# Mutants of a nanobody designed against a Streptomyces DUF5133 protein

The target was a DUF5133 domain-containing protein from Streptomyces.

Target sequence: MLSPHWYVVHELLSLLRSRERRAARSPLDSGARQARDDAAYTLCVLMGERSVAAAVEAAERHLARCRRAAPPGVATAPHRTR

Starting nanobody (VHH), numbered sequentially along the chain: EVQLLESGGGEVQPGGSLRLSCAASGFTISSYAVSWYRQAPGKQREWVSIILRDGGTYYAESVKGRFTISRDNAKNTLYLQMSSLRAEDTAVYYCARLQYGPGVTSIEDLFGYWGQGTLVTVKP

This is the structural model for those sequences.
């Protein structure tokens, strides 16, 4: 089975953080909490972790590894365009 | 109901250009990562390009430098500008939107909404 593409991992981590901020600003908004929890669940599935904290840590390790593996000055499919 | 509708496909000579469009309804295009994929006859569906919520763009190596993904938030539409087209670019092109939540069980489930596709043919 193929590993998650690093920009999907990056996107889901970014989404989770955005939704955590929204839920914190609006603590009585059950929709904001559900949106946060859906993002957290999805990240856990992708990273194969049982907790959000572990999934975040695994995602950060994955992203750091992918950036270190990329050759300098040559963009690959997983890299941001110039 | 989320819907994606591709258009702009057609026949083009090698070296030519074409712009594909993907009209989104049922969601705001800037609120999700959206991608282009393609499938040539007899081949597996292949990722082409993605634009993330923050505007970051990424490309498969086979199209980098020739294709540009973009979006127009006012029109709620995703674009793929293709140039320097080659015979191997012949395929049905699909746009796809990221999904998340209880329905996601694997990477294949991450893009849970797909259009019907638009055919691009690069003539020999």
């Amino acid at each position: 089975m193929l590993s998650p593409h690093w920009y999907v991992v990056h996107e889901l981590l970014s989404l989770l953080r955005s939704r955590e901020r929204r839920a914190a600003r609006s603590p009585l908004d059950s929709g904001a909490r559900q949106a946060r929890d859906d993002a957290a669940y999805t990240l856990c599935v992708l990273m194969g972790e049982r907790s959000v904290a572990a999934a975040v840590e695994a995602a950060e390790r994955h992203l750091a590894r992918c950036r270190r593996a990329a050759p300098p000055g040559v963009a690959t499919a997983p890299h941001r365009t110039r | 109901e989320v819907q994606l509708l591709e258009s702009g496909g057609g026949e083009v000579q090698p070296g030519g250009s074409l712009r594909l469009s993907c009209a989104a309804s049922g969601f705001t295009i800037s609120s999700y990562a959206v991608s282009w994929y393609r499938q040539a006859p007899g081949k597996q569906r292949e990722w082409v390009s993605i634009i993330l919520r923050d505007g970051g763009t990424y490309y498969a190596e086979s199209v980098k430098g020739r294709f540009t993904i973009s979006r127009d938030n006012a029109k709620n539409t995703l674009y793929l500008q293709m140039s320097s087209l080659r015979a191997e670019d012949t395929a049905v092109y699909y746009c796809a939107r990221l999904q998340y939540g209880p329905g996601v069980t694997s990477i294949e489930d991450l893009f849970g909404y797909w259009g019907q596709g638009t055919l691009v043919t690069v003539k020999p």

All structures and changes in binding described here were computed, not measured.

## 1. L98G

For L98G, the model expected binding to fall sharply relative to the starting design, which served as the parent. L98, in the nanobody's CDR3, had only grazed target residues E11 and L12, yet the mutant could not be placed reliably on the target. Such light contact hardly accounted for the loss. Glycine removes the side chain and frees the backbone, so the leucine may have helped hold the loop in shape. The mutation was discarded.

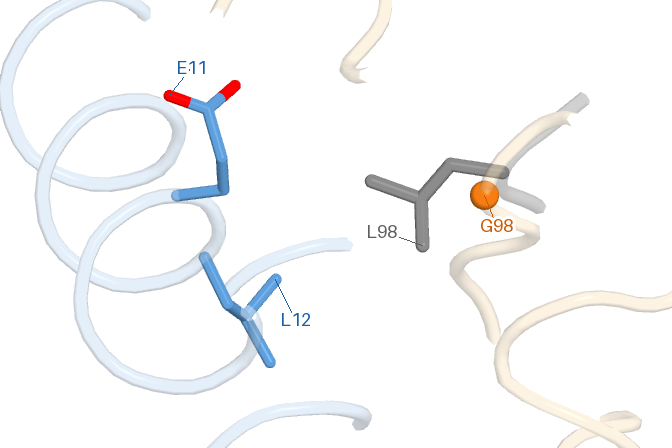
L98G beside target E11 and L12, with the old side chain in gray, the new residue in orange and target residues in blue. Dashes in these pictures mark polar contacts in a single prediction; only those that persist from model to model count as bonds in the text.

## 2. Y58V

Y58V was judged a loss for predicted binding. In the parent, the ring of CDR2 residue Y58 lay against target W6 and Y7, whereas the mutant had no well-defined binding mode. A short, branched valine probably could not replace the broad face that tyrosine offered these aromatic residues. Y58 was retained.

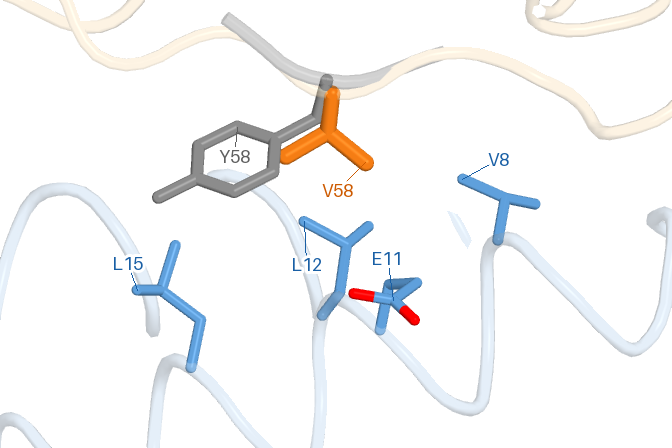
Y58V, with the parent superimposed on the mutant's pose and target V8, E11, L12 and L15 drawn.

## 3. Y59H

For the Y59H mutant, the computed affinity held about steady. Although it adjoins Y58 in CDR2, position 59 made no persistent contact with the target as either tyrosine or histidine, which likely explained the tolerance. The parent was kept.

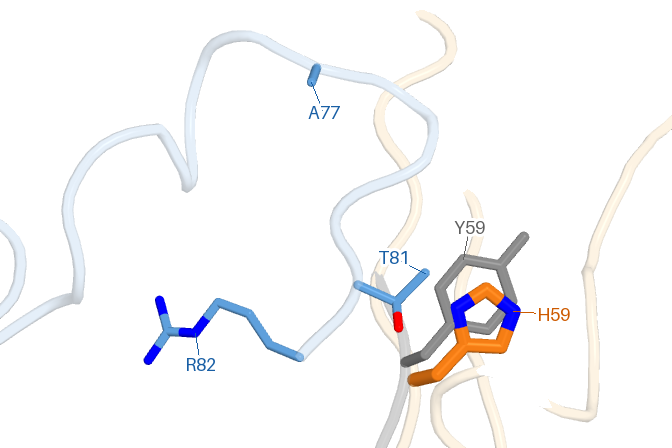
Y59H with target A77, T81 and R82.

## 4. G101P/I107L

The double mutation G101P/I107L amounted to a large predicted setback. In the parent's CDR3, G101 formed a backbone hydrogen bond to target T42, and I107 rested on target S3 and P4. No dependable complex emerged for the mutant. Proline restricts the backbone and lacks an amide hydrogen, so it may have disrupted the approach to T42, but its effect could not be separated from that of I107L. Neither mutation was carried forward.

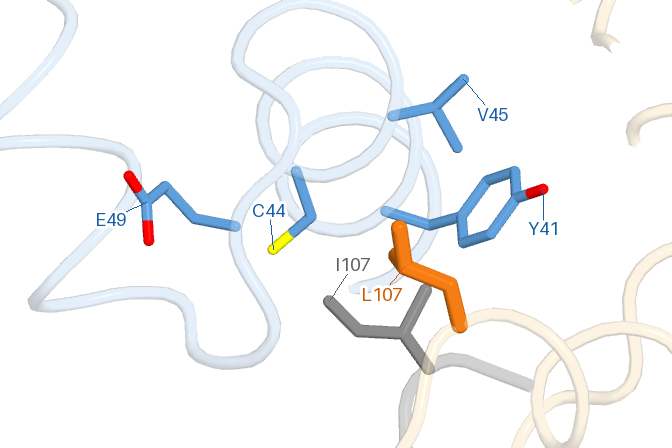
I107L with target Y41, C44, V45 and E49, the parent overlaid on the mutant's pose.

## 5. T105R

Compared with the parent, T105R was modelled as a roughly equal binder. CDR3 residue T105 had brushed target V45. The arginine skimmed both Y41 and V45, and the nanobody shifted on the target. The longer, positively charged side chain apparently found no firm partner there, and it was not adopted.

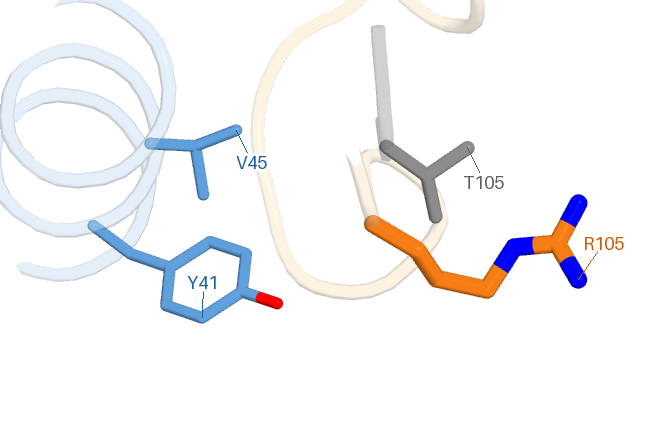
T105R near target Y41 and V45.

## 6. Y58H

The Y58H mutant was predicted to keep approximately the parent's affinity. Histidine still lay against target Y7 but no longer against W6, and elsewhere the hydrogen bond from nanobody R53 to target S14 disappeared. Set beside Y58V, this suggested that a flat aromatic ring against Y7 supplied much of what position 58 contributed. The parent remained unchanged.

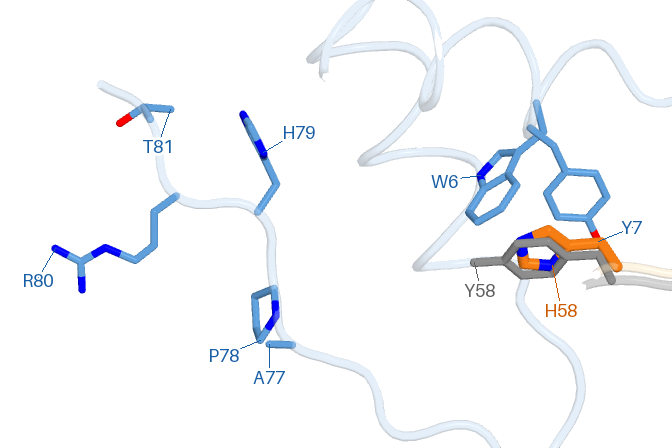
Y58H with target W6, Y7 and the stretch from A77 to T81.

## 7. R53N

For R53N, the model expected binding to fall. In the parent, CDR2 residue R53 packed against target E11 and L15, formed a salt bridge with E11 and hydrogen-bonded to S14. The mutant's placement was uncertain. Asparagine can form hydrogen bonds, but it presumably lacked the reach and positive charge that suited arginine to this part of the target helix. R53 was retained.

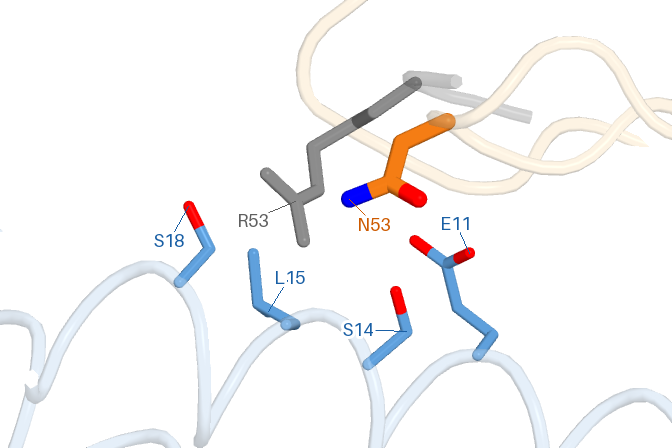
R53N with target E11, S14, L15 and S18.

## 8. L52S/Y58S

L52S/Y58S counted as a loss for modelled binding. Within CDR2, L52 had rested against target E11, and Y58 against target W6 and Y7. With small, polar serines at both positions, no convincing docking arrangement was found. Loss of packing surface was a plausible cause, although the share due to each mutation was unresolved. Both were dropped.

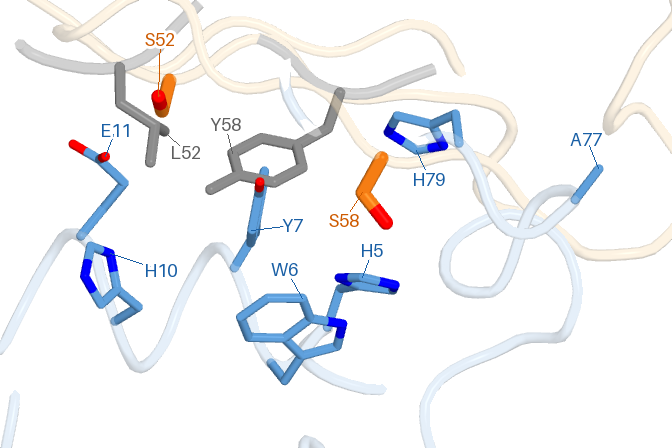
L52S/Y58S with target residues including W6, Y7, H10 and E11.

## 9. G101T

For the G101T mutant, the predicted affinity declined steeply. The parent's backbone hydrogen bond to target T42 could no longer be assessed, because the mutant complex was poorly defined. Threonine, unlike proline, keeps its amide hydrogen, so that feature was evidently not enough. Both mutants involving position 101 were consistent with CDR3 needing the small size or backbone freedom of glycine, which was kept.

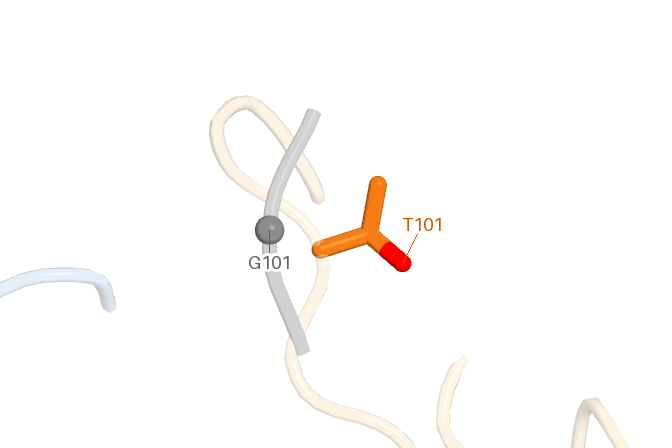
G101T, with the parent superimposed on the mutant's pose and no target residue near enough to draw.

## 10. Y100V

Y100V represented a predicted improvement. In CDR3, Y100 had contacted target L15 and D38, and valine preserved both contacts while also reaching A39. The nanobody shifted, and its CDR1 residue A33 gained a backbone hydrogen bond to target E11. A compact hydrophobic side chain may have fitted among these helical residues better than the bulky phenol, letting other parts of the nanobody settle closer. This mutant became the parent.

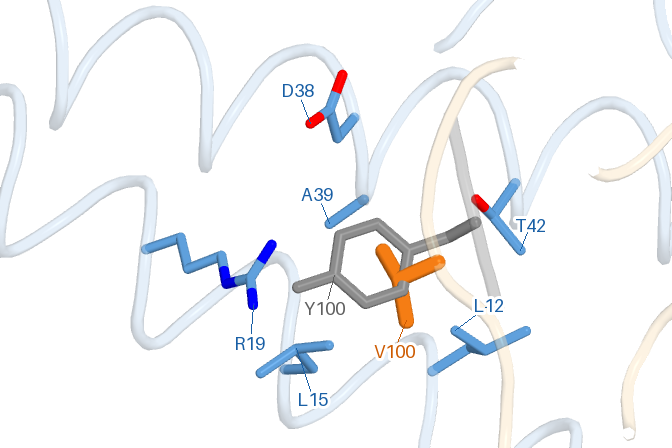
Y100V with target L12, L15, R19, D38, A39 and T42.

## 11. V104I

As a variant of the new parent, V104I was a weaker predicted binder. At this CDR3 position, isoleucine kept valine's backbone hydrogen bond to target Y41 and its packing against T42, and added contact with V45. Nanobody I107 also came to rest on target P4, but nanobody V100 lost its contact with target A39. The added bulk may have eased the loop out of its better fit around V100, a cost that the new contacts did not repay. V104 was retained.

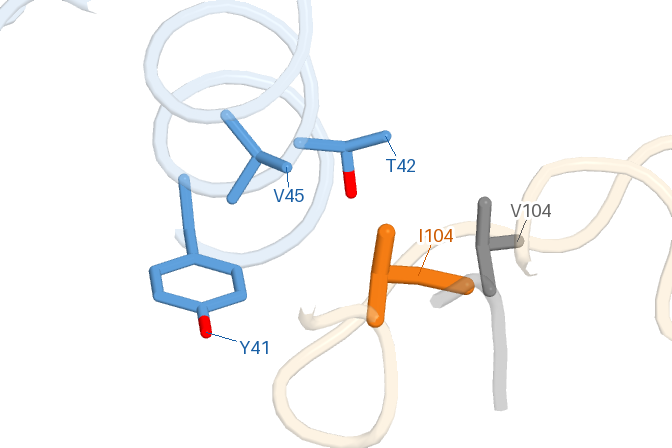
V104I with target Y41, T42 and V45.

## 12. L52F

The L52F mutant was expected to lose a great deal of affinity. Leucine at this CDR2 position had sat against target E11, whereas the phenylalanine mutant had no reliable orientation on the target. The larger, rigid ring may have crowded E11, which nanobody A33 and R53 also engaged. Together with L52S/Y58S, this pointed to a preference for a medium-sized aliphatic residue, though only L52F tested the position alone. The mutation was rejected.

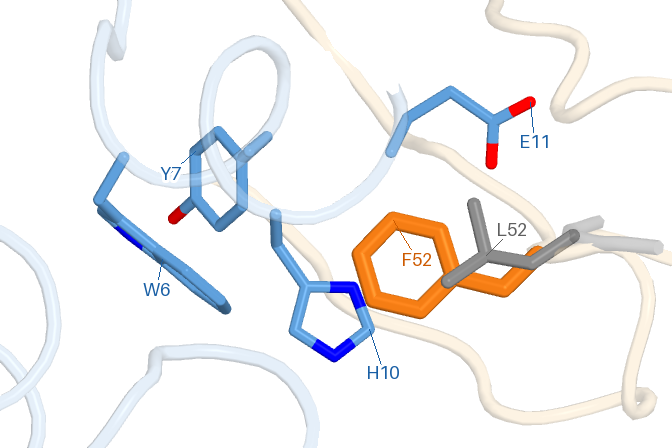
L52F with target W6, Y7, H10 and E11.

## 13. Y59N

For Y59N, the model expected binding to hold near the parent's level. Neither residue engaged the target consistently, and with Y59H this indicated that position 59 was fairly permissive. The backbone hydrogen bond between nanobody A33 and target E11 was lost without evident cost, so that bond was unlikely to be the whole explanation for the gain from Y100V. The parent was kept.

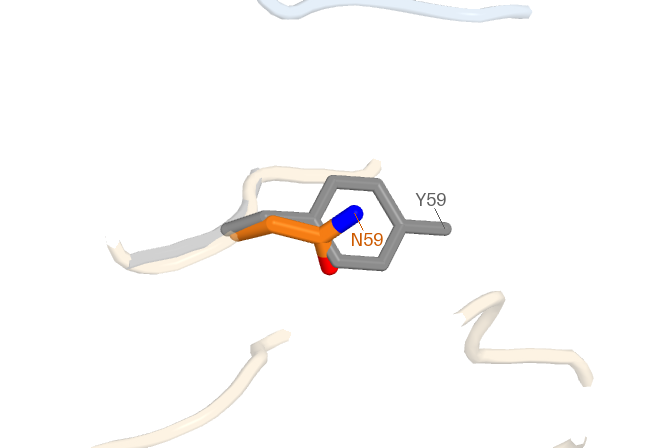
Y59N, with the parent overlaid on the mutant's pose and no target residue within drawing range.

## 14. D109N

D109N was judged a gain for predicted binding. CDR3 position 109 had no lasting contact with the target before or after its negative charge was removed. Nanobody I107 gained packing against target P4, but the same contact had appeared in the unfavorable V104I mutant, so the contacts did not clearly explain the result. An indirect effect on loop conformation or electrostatics was possible. D109N joined Y100V in the parent.

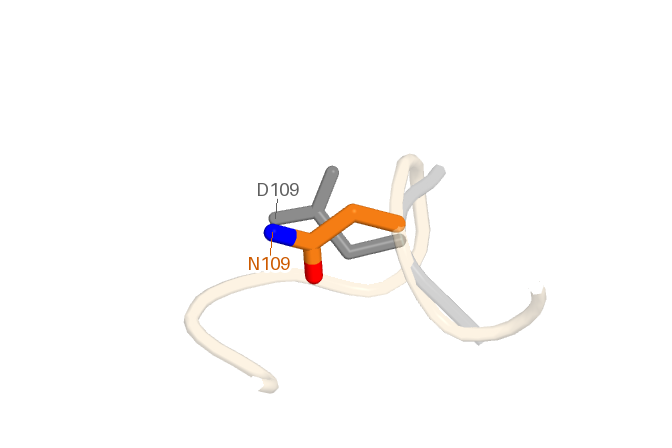
D109N, with no target residue close enough to be shown.

## 15. S30D/I107P

For the S30D/I107P mutant, the computed affinity improved. CDR1 position 30 formed no stable contact as serine or aspartate. In CDR3, I107 had touched target P4 and L46. Proline kept only the contact with L46, against which nanobody L110 now also packed. Proline may have stiffened the loop in a shape that presented both nonpolar side chains to L46, but a longer-range effect of the new charge could not be excluded, and neither mutation was tested alone. Both were carried forward.

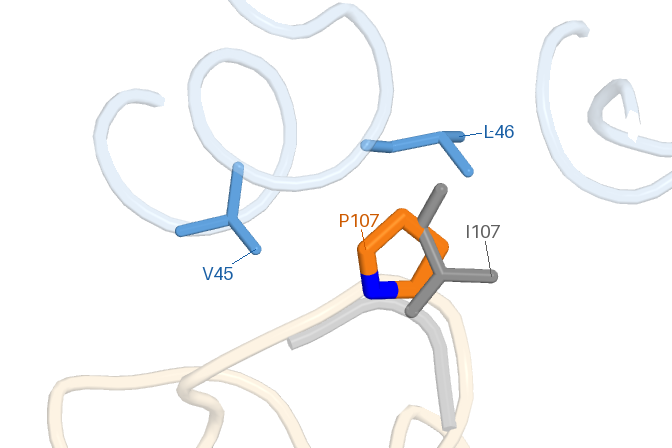
I107P with target V45 and L46, the parent superimposed on the mutant's pose.

## 16. Y58D/S106Y

Y58D/S106Y amounted to a large setback in predicted binding. In this parent, Y58 lay against target W6, Y7 and R80, while aspartate held none of these contacts, even with the oppositely charged R80. CDR3 position 106 only grazed target V45 as either serine or tyrosine. The nanobody shifted, losing the backbone hydrogen bond from A33 to target E11 and the packing of P107 against target L46. Removal of the ring at position 58 was the likelier cause, given the earlier mutants there, although S106Y may have contributed. Neither mutation was adopted.

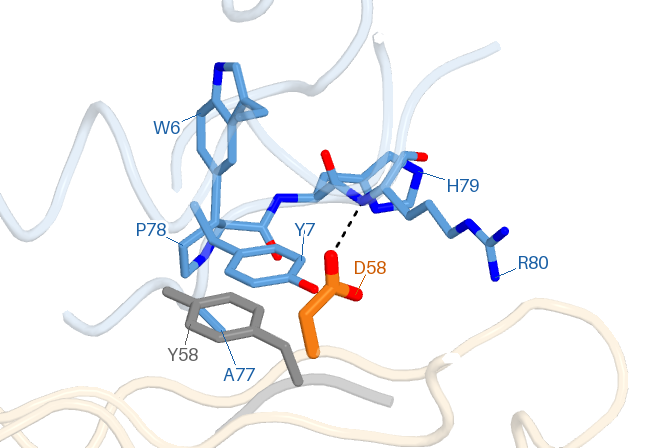
Y58D with target W6, Y7 and the stretch from A77 to R80.

## Final design and interface preferences

The best design carried S30D/Y100V/I107P/D109N. It was predicted to bind far better than the starting nanobody, and its interface was modelled with confidence.

Final sequence: EVQLLESGGGEVQPGGSLRLSCAASGFTIDSYAVSWYRQAPGKQREWVSIILRDGGTYYAESVKGRFTISRDNAKNTLYLQMSSLRAEDTAVYYCARLQVGPGVTSPENLFGYWGQGTLVTVKP

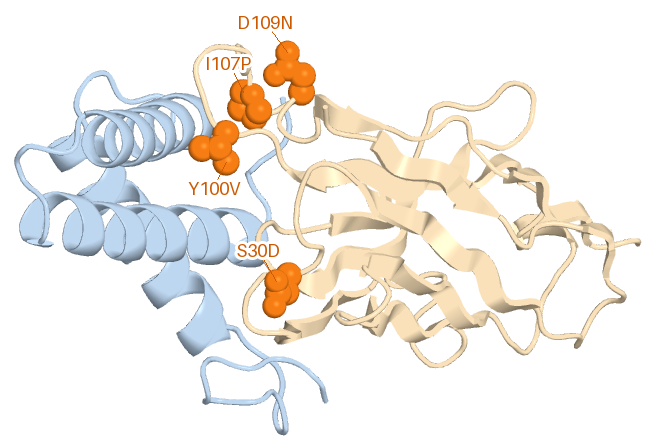
The final complex, with the target in pale blue, the nanobody in pale orange and side chains that differ from the start as orange spheres.

Along the target helix running through W6 to R19, the predictions favored keeping the original CDR2 contacts. These called for an aromatic ring at nanobody position 58 against target Y7, a leucine-sized side chain at 52 against E11, and a long, positively charged arginine at 53 to pair with E11. Nanobody W47 and I50 also packed against target Y7, Y32 hydrogen-bonded to target R19, and D54 touched target H79, but these positions were not varied.

In CDR3, the predictions favored leucine at 98 against target L12, a compact valine at 100 against L15, D38 and A39, and glycine at 101 and valine at 104 for backbone hydrogen bonds to T42 and Y41, respectively. Nonpolar P107 and L110 covered target L46, with the proline supported only in combination with S30D. Neutral asparagine was preferred to aspartate at 109 despite making no steady contact.

The predictions argued against replacing G101, reducing L98 to glycine, enlarging L52 or V104, exchanging R53 for a short neutral residue, or removing the ring at 58. The substitutions tried at nanobody positions 59 and 105 made little difference. Overall, they favored side chains sized to their sites over those that simply added bulk or contacts.